Side-chain changes in a minibinder for a LytTR-type domain protein

The target is an HTH LytTR-type domain-containing protein from a Bacteroidota bacterium.

Target sequence: MTPQPNYFGNLAPKFNNSLRSSNFSDSRNPMGGLKNYVVLKSFKEGAVVIPYDRIVRIEAAKSYSMFYFADGQRFFSSHNLSYHTKQLDNRFFQRIHKSHIINLTQVKEVLNDKVKKVILQDGSLIEVSRRKASGFLRMFRLLSASLA

Starting binder sequence: QQEQEEEAEEMAEILQNGAAILKDLAEALENSDNPEERKEIIEAIPAVIKSVIEILEEFKEEQ

Modelled complex:
């Protein structure tokens, strides 16, 4: 069940962990060294800090959203996908379908079918809409190059 | 005309994202004392620049 550590290599931690060991030495601020996270509000109106590398995909649920995490847990958001598209860093997160935002660092395979699809680390198979395909592929190439 | 505006927006997004990645790599290099980590960062910078140039050439040929 544990996913392979790096489809793209260690992209998100690479940016964060390129700082010296001080990233994790601040015991009063466990998130002080992380640059790639999102703050979600919905659990008893509290704030939950979610690292980007925990998020695999976000699926539309009517006017709401469901986050799917790498450990198999889920998080229900009261905001729609458009809200999260603007909230999340589009270097890593791309809305590739009206019903899905995906984490590019969690892409396991890009299928070269008549209809473009991706397989994510959680095993899900997501269609890439025709309008989004070129932008997705270009951003995927750019991000992949950063792992050289 | 409308396709040209959409391509310009996509080009701007690629440039902005490439610049942000390069900025993060430069900061990582400035703060790294680990020789192996520094080598990886130094190799990634020209790879990102090359990728940006190749993508921009795709937009240039569509004109």
């Amino acid at each position: 069940m544990t996913p392979q550590p790096n489809y793209f290599g260690n992209l998100a931690p690479k940016f964060n962990n390129s700082l010296r060991s001080s990233n994790f030495s601040d015991s009063r601020n466990p998130m002080g060294g992380l640059k790639n996270y999102v703050v979600l509000k919905s659990f008893k109106e509290g704030a939950v800090v979610i690292p980007y590398d925990r998020i695999v995909r976000i699926e539309a649920a009517k006017s709401y959203s469901m986050f799917y995490f790498a450990d198999g847990q889920r998080f229900f958001s009261s905001h729609n996908l458009s809200y999260h598209t603007k909230q999340l860093d589009n270097r890593f997160f791309q809305r590739i379908h009206k019903s899905h935002i995906i984490n590019l660092t969690q892409v396991k395979e890009v299928l070269n079918d008549k209809v473009k699809k991706v397989i994510l680390q959680d095993g899900s198979l997501i269609e890439v809409s025709r309008r989004k395909a070129s932008g997705f592929l270009r951003m995927f190439r750019l991000l992949s190059a950063s792992l050289a | 005309q409308q396709e040209q505006e959409e391509e310009a927006e996509e080009m701007a997004e690629i440039l902005q994202n490439g610049a942000a990645i390069l900025k993060d790599l430069a900061e990582a290099l400035e703060n790294s004392d680990n020789p192996e980590e520094r080598k990886e960062i130094i190799e990634a910078i020209p790879a990102v620049i090359k990728s940006v140039i190749e993508i921009l050439e795709e937009f240039k040929e569509e004109q």

All structures and binding effects described here were predicted by computation, and none was measured.

Trial 1. E10R changed a glutamate in the binder's first helix that hydrogen-bonded to the backbone of target G135 and formed a salt bridge with target R138. It was predicted to diminish binding greatly relative to the reference, meaning the best design so far, here the starting sequence. The variant could not be placed reliably on the target. Reversing the charge probably turned attraction to R138 into repulsion.

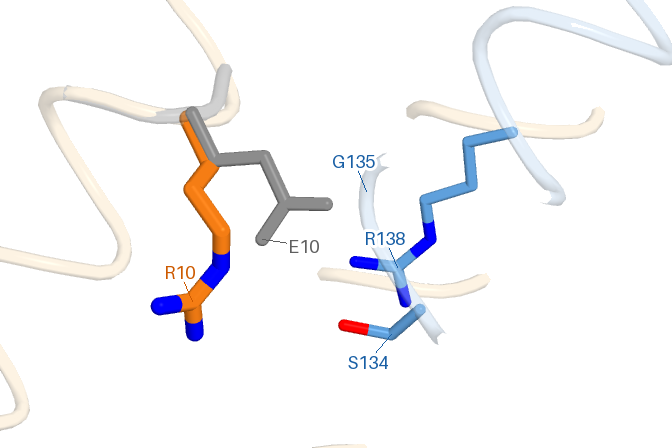
E10R, laid onto the reference pose, is shown with target S134, G135 and R138, with the old side chain gray, the new one orange and target residues blue. Throughout, dashed lines are the polar contacts of just the one model drawn; the text counts only contacts that most of the models share.

Trial 2. E43F replaced a glutamate in the binder's second helix that had no stable contact with the target. Predicted binding stayed about the same, and the reference was kept. The phenylalanine found no lasting partner either, which suggests that its ring had nothing to bury against. Elsewhere, the salt bridge between binder E27 and target K35 disappeared.

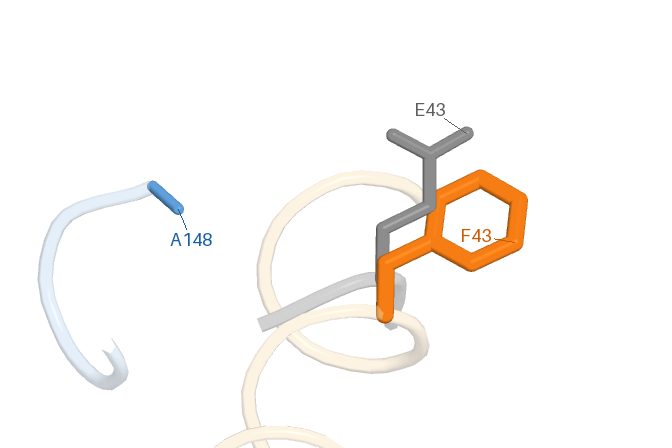
E43F is shown with target A148.

Trial 3. D33Y altered an aspartate in the binder's loop that made no persistent target contact. The complex was predicted to be about as stable as before, and the change was set aside. Tyrosine also failed to engage the target, so this position probably lay outside the binding surface.

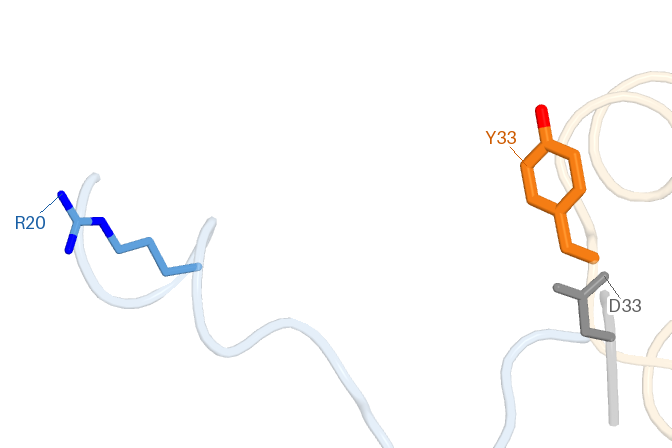
D33Y is shown with target R20.

Trial 4. N31H exchanged an asparagine late in the binder's first helix that had no regular partner on the target. It left predicted binding essentially unchanged and was not kept. The histidine only grazed target S27, apparently too lightly to matter, and binder E27 again lost its salt bridge with target K35.

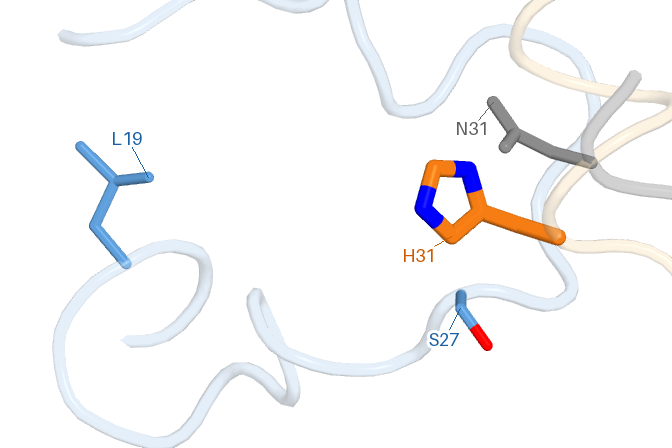
N31H is shown with target L19 and S27.

Trial 5. N17L replaced an asparagine in the binder's first helix that hydrogen-bonded to target N90 and rested against target R91 and M139. The variant was predicted to bind far more weakly and was dropped. No dependable binding arrangement emerged. Leucine is close to asparagine in size but lacks its amide, so losing the hydrogen bond to N90 was a likely cause.

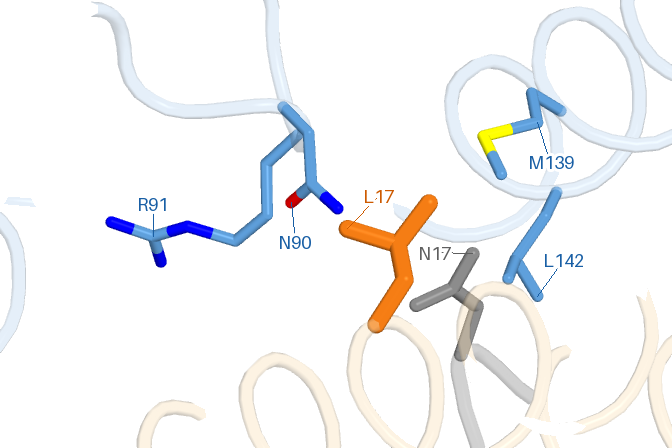
N17L is shown with target N90, R91, M139 and L142.

Trial 6. E27D shortened the side chain in the binder's first helix that formed the salt bridge with target K35. The prediction showed no appreciable effect on binding, and the reference stood. Aspartate kept the charge but held no contact with the target, perhaps for lack of reach. Together with trials 2 and 4, this suggested that the bridge was dispensable.

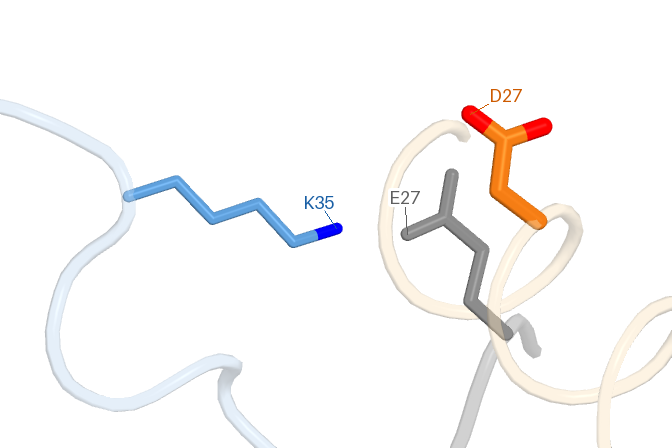
E27D is shown with target K35.

Trial 7. A44L enlarged an alanine in the binder's second helix that sat against target S146. This was predicted to destabilize the complex severely, so alanine stayed. The variant's position on the target was uncertain. Where a methyl group already met the target, leucine probably had too little room and held the surfaces apart.

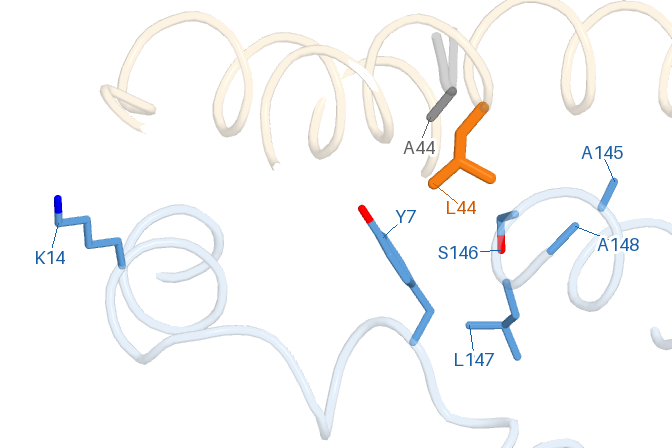
A44L is shown with target Y7, K14, A145, S146, L147 and A148.

Trial 8. I55A trimmed an isoleucine in the binder's second helix that lay against target R138. Much weaker binding was predicted, and the change was discarded. No convincing complex was obtained. Arginine has a nonpolar stretch beneath its charged tip, and alanine was probably too small to cover it. The isoleucine may also have helped hold the binder's helices together.

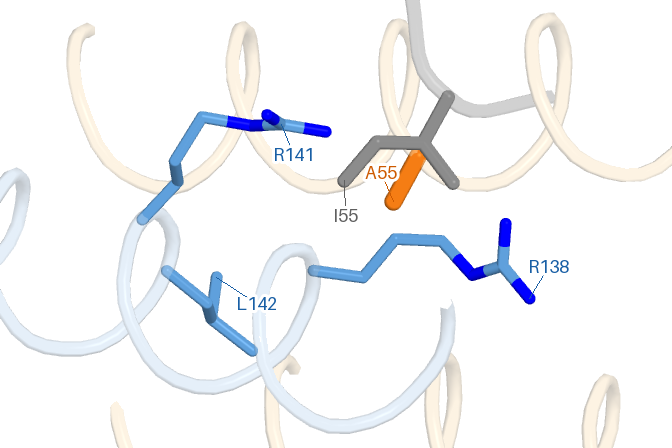
I55A is shown with target R138, R141 and L142.

Trial 9. A47V changed an alanine in the binder's second helix that touched target A145. It was predicted to diminish binding sharply and was not carried forward. The modelling did not settle on a trustworthy placement. Two facing alanines allow helices to approach closely, and the branched valine may have prevented that, echoing the result one turn away at binder position 44.

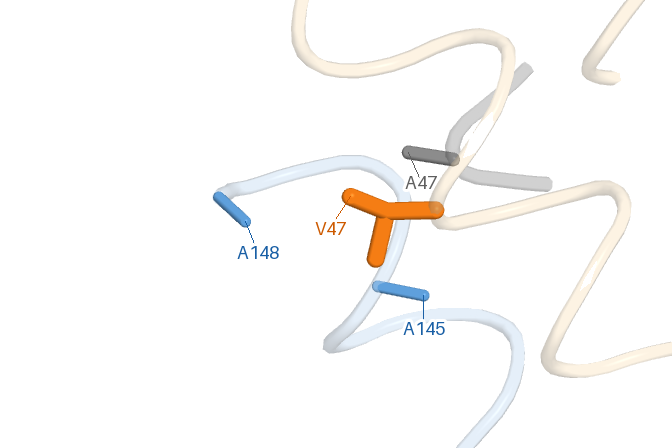
A47V is shown with target A145 and A148.

Trial 10. I14Y substituted an isoleucine in the binder's first helix that nestled against target R138. The variant was predicted to bind more weakly, leaving the reference in place. With no reliable pose, its contacts could not be assigned. A long, rigid ring with a polar tip plausibly fitted this space less well than a compact aliphatic side chain.

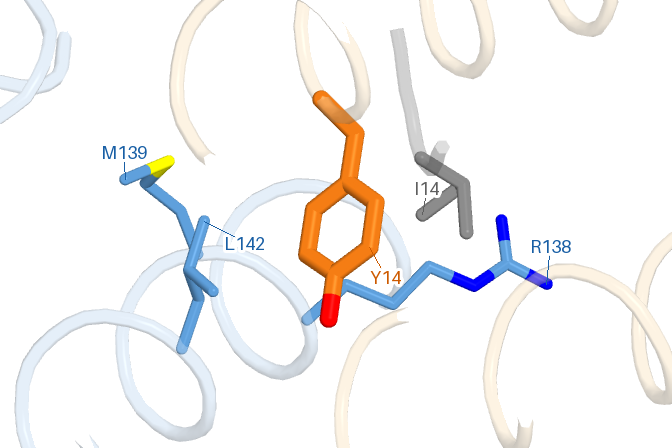
I14Y is shown with target R138, M139 and L142.

Trial 11. L25K replaced a leucine in the binder's first helix that had no sustained contact with the target. It was predicted to boost binding, and the variant became the reference. The lysine lay against target S146 and hydrogen-bonded to its backbone. Binder I21 also gained contact with S146 and binder E13 with target M139, while the bridge from binder E27 to target K35 was lost. Lysine's length and terminal amine probably let it reach a backbone carbonyl that leucine could not use.

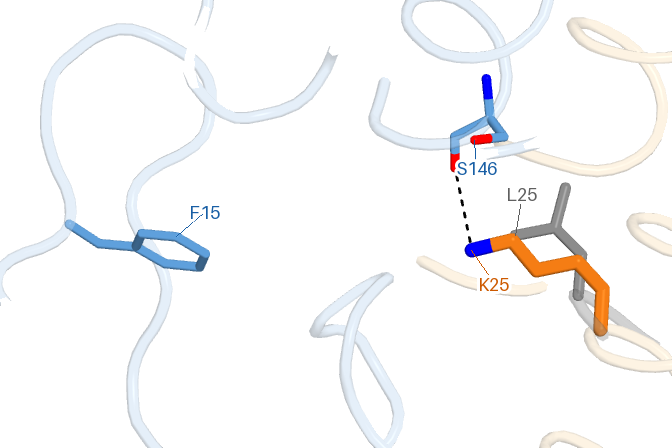
L25K is shown with target F15 and S146.

Trial 12. Q2E put a negative charge near the binder's N-terminus, where the glutamine had no lasting target contact. The variant was predicted to bind about as tightly as the L25K reference and was not adopted. The glutamate likewise stayed clear of the target, presumably too far away for its charge to count.

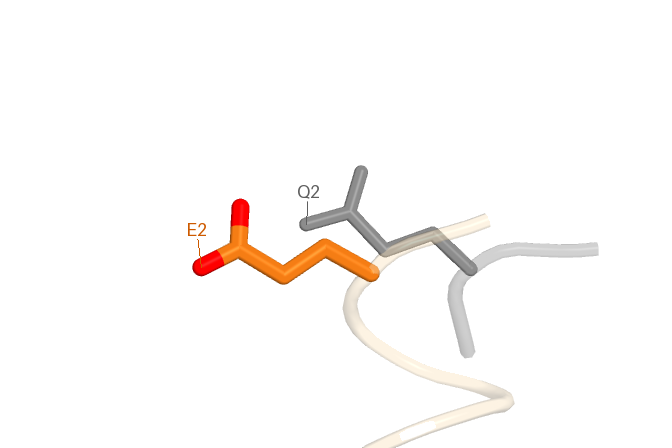
Q2E is shown with the old binder laid onto the new pose and no target residue close enough to be drawn.

Trial 13. N17I returned to the binder asparagine that hydrogen-bonded to target N90 and leaned on target R91 and M139. The change was predicted to destabilize the complex and was dropped. Isoleucine touched target N90, R91, M139 and L142, but without the hydrogen bond. Binder A20 lost contact with target R91, and binder E37 gained a salt bridge with target R20. As with leucine in trial 5, a nonpolar side chain apparently could not make up for the missing amide.

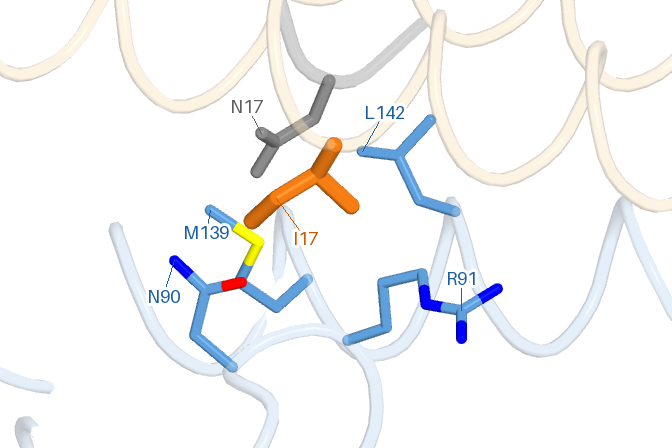
N17I is shown with target N90, R91, M139 and L142.

Trial 14. F59Y added a hydroxyl to a phenylalanine in the binder's second helix that rested on target R138. Tighter binding was predicted, making L25K/F59Y the reference. The tyrosine only brushed R138, while binder M11 came into contact with that arginine. Binder E13 lost contact with target M139, binder I21 with target R91, and binder E58 lost its salt bridge to R138. These contacts do not readily explain the gain.

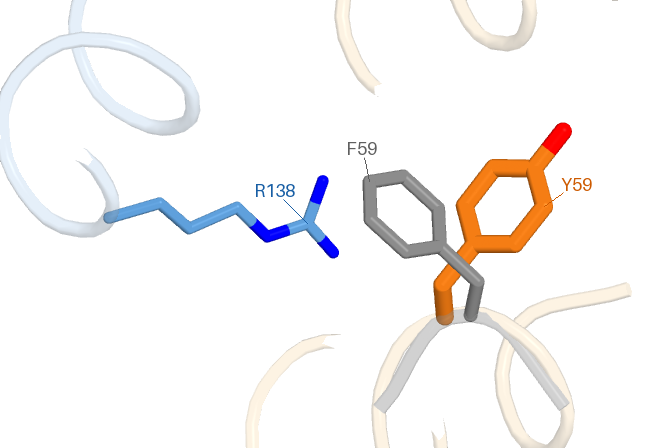
F59Y is shown with target R138.

Trial 15. Y59E replaced the binder's new tyrosine, which lightly touched target R138. This was predicted to diminish binding drastically, and tyrosine was retained. The glutamate formed a salt bridge with R138, but binder E62 lost its own bridge to that residue. Binder E13 traded contact with target N90 for M139, and binder I21 regained target R91. The new bridge may merely have displaced an existing one, while removing a ring that, in phenylalanine or tyrosine, perhaps supported the surrounding packing.

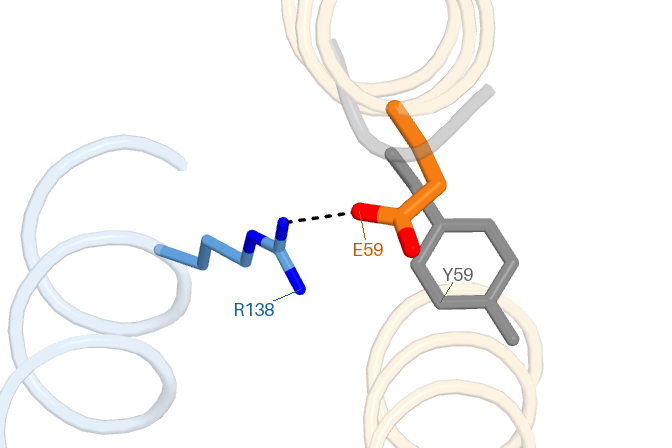
Y59E is shown with target R138.

Trial 16. E6D shortened a glutamate early in the binder's first helix that, in the current reference, formed a salt bridge with target R131. Predicted binding hardly moved, and glutamate was kept. The aspartate had no consistent contact with the target. Like the bridge at binder position 27, this one probably lay at the edge of the interface, where exposure to water makes a charge pair worth little.

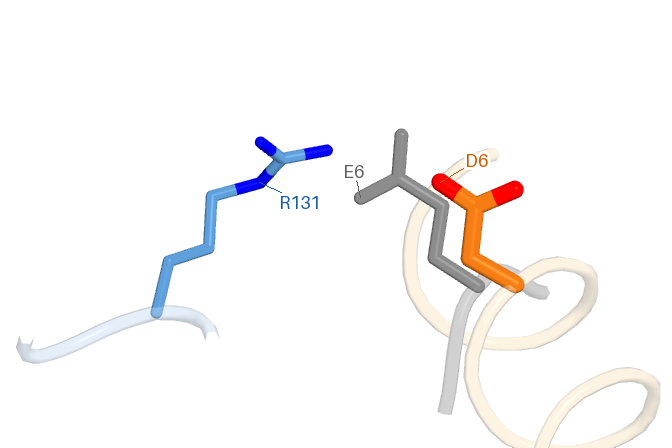
E6D is shown with target R131.

Trial 17. S51T added a methyl group to a serine in the binder's second helix that contacted target L142. The change was predicted to stabilize the complex and joined L25K and F59Y in the reference. Threonine fitted against target R141, L142 and A145, and binder E54 gained a salt bridge with R141. The methyl probably filled a small gap while the hydroxyl was preserved. Unlike binder positions 44 and 47, this site seemed to have room to spare.

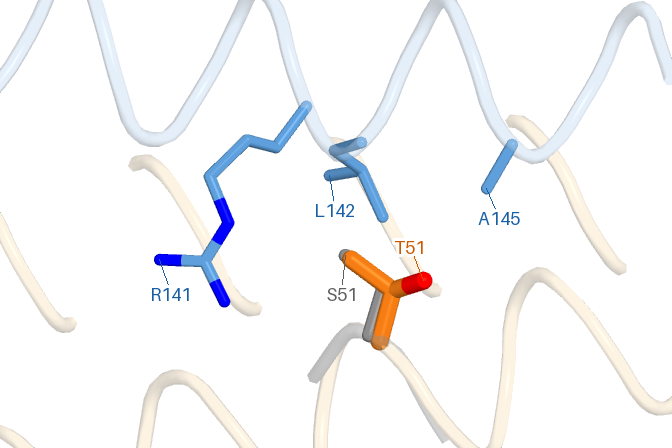
S51T is shown with target R141, L142 and A145.

Trial 18. D24E lengthened an aspartate in the binder's first helix that formed a salt bridge with target R91. The predicted stability of the complex was much the same, so the reference remained. Glutamate made the same bridge, suggesting that the flexible arginine could accommodate either length of acid.

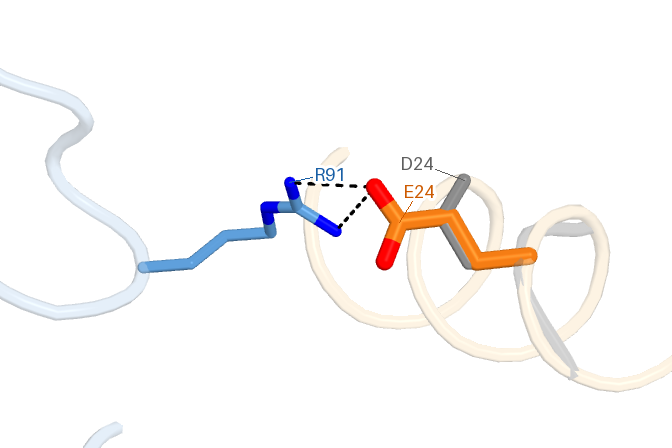
D24E is shown with target R91, with the old binder laid onto the new pose.

Trial 19. G18D gave a side chain to a glycine in the binder's first helix that lay just within reach of target L142. The variant was predicted to bind much more weakly and was discarded. It had no well-defined placement on the target. Aspartate probably crowded a tight space and put a charge against a nonpolar leucine, although this trial could not separate size from charge.

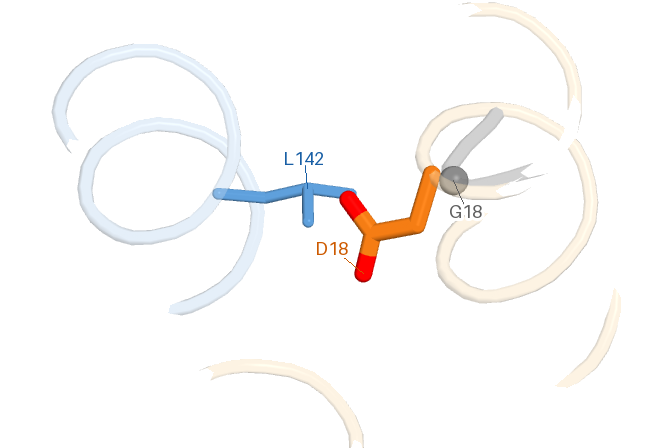
G18D, laid onto the reference pose, is shown with target L142.

The best design overall was L25K/S51T/F59Y. It was predicted to bind far more tightly than the starting design, and its interface was modelled with confidence.

Final binder sequence: QQEQEEEAEEMAEILQNGAAILKDKAEALENSDNPEERKEIIEAIPAVIKTVIEILEEYKEEQ

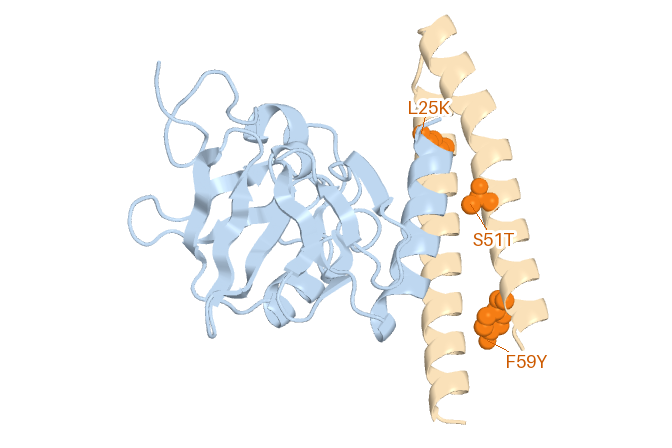
The whole final complex is shown with the target pale blue, the binder pale orange and the side chains that differ from the start as orange spheres.

The predictions favor a binder that lays both helices against the target's helical stretch from S134 to S146 and also reaches the loop residues N90 and R91. Around target R138, they favor nonpolar side chains at binder positions 14 and 55, with isoleucine preferred to tyrosine at the former and to alanine at the latter. They also favor an aromatic residue at binder 59, with tyrosine ahead of phenylalanine. Near target L142, A145 and S146, the fit appears to depend on size: glycine at binder 18, alanine at 44 and 47, and threonine at 51. Binder I21 and V48 completed this surface but were not varied.

Among polar contacts, the predictions favor glutamate at binder 10 for the backbone of target G135, asparagine at 17 for target N90, lysine at 25 for the backbone of target S146, and either acid at 24 for target R91. In the final model, binder E13 also hydrogen-bonded to target N90, binder E54 and E58 paired with target R141, and binder E62 paired with target R138, though none was tested directly.

The changes to avoid, by these predictions, are a positive charge at binder 10, a nonpolar replacement at 17, an acid at 18 or 59, and extra bulk at 44 or 47. The substitutions tried at binder 2, 6, 27, 31, 33 and 43 made little predicted difference, even when a peripheral salt bridge was lost.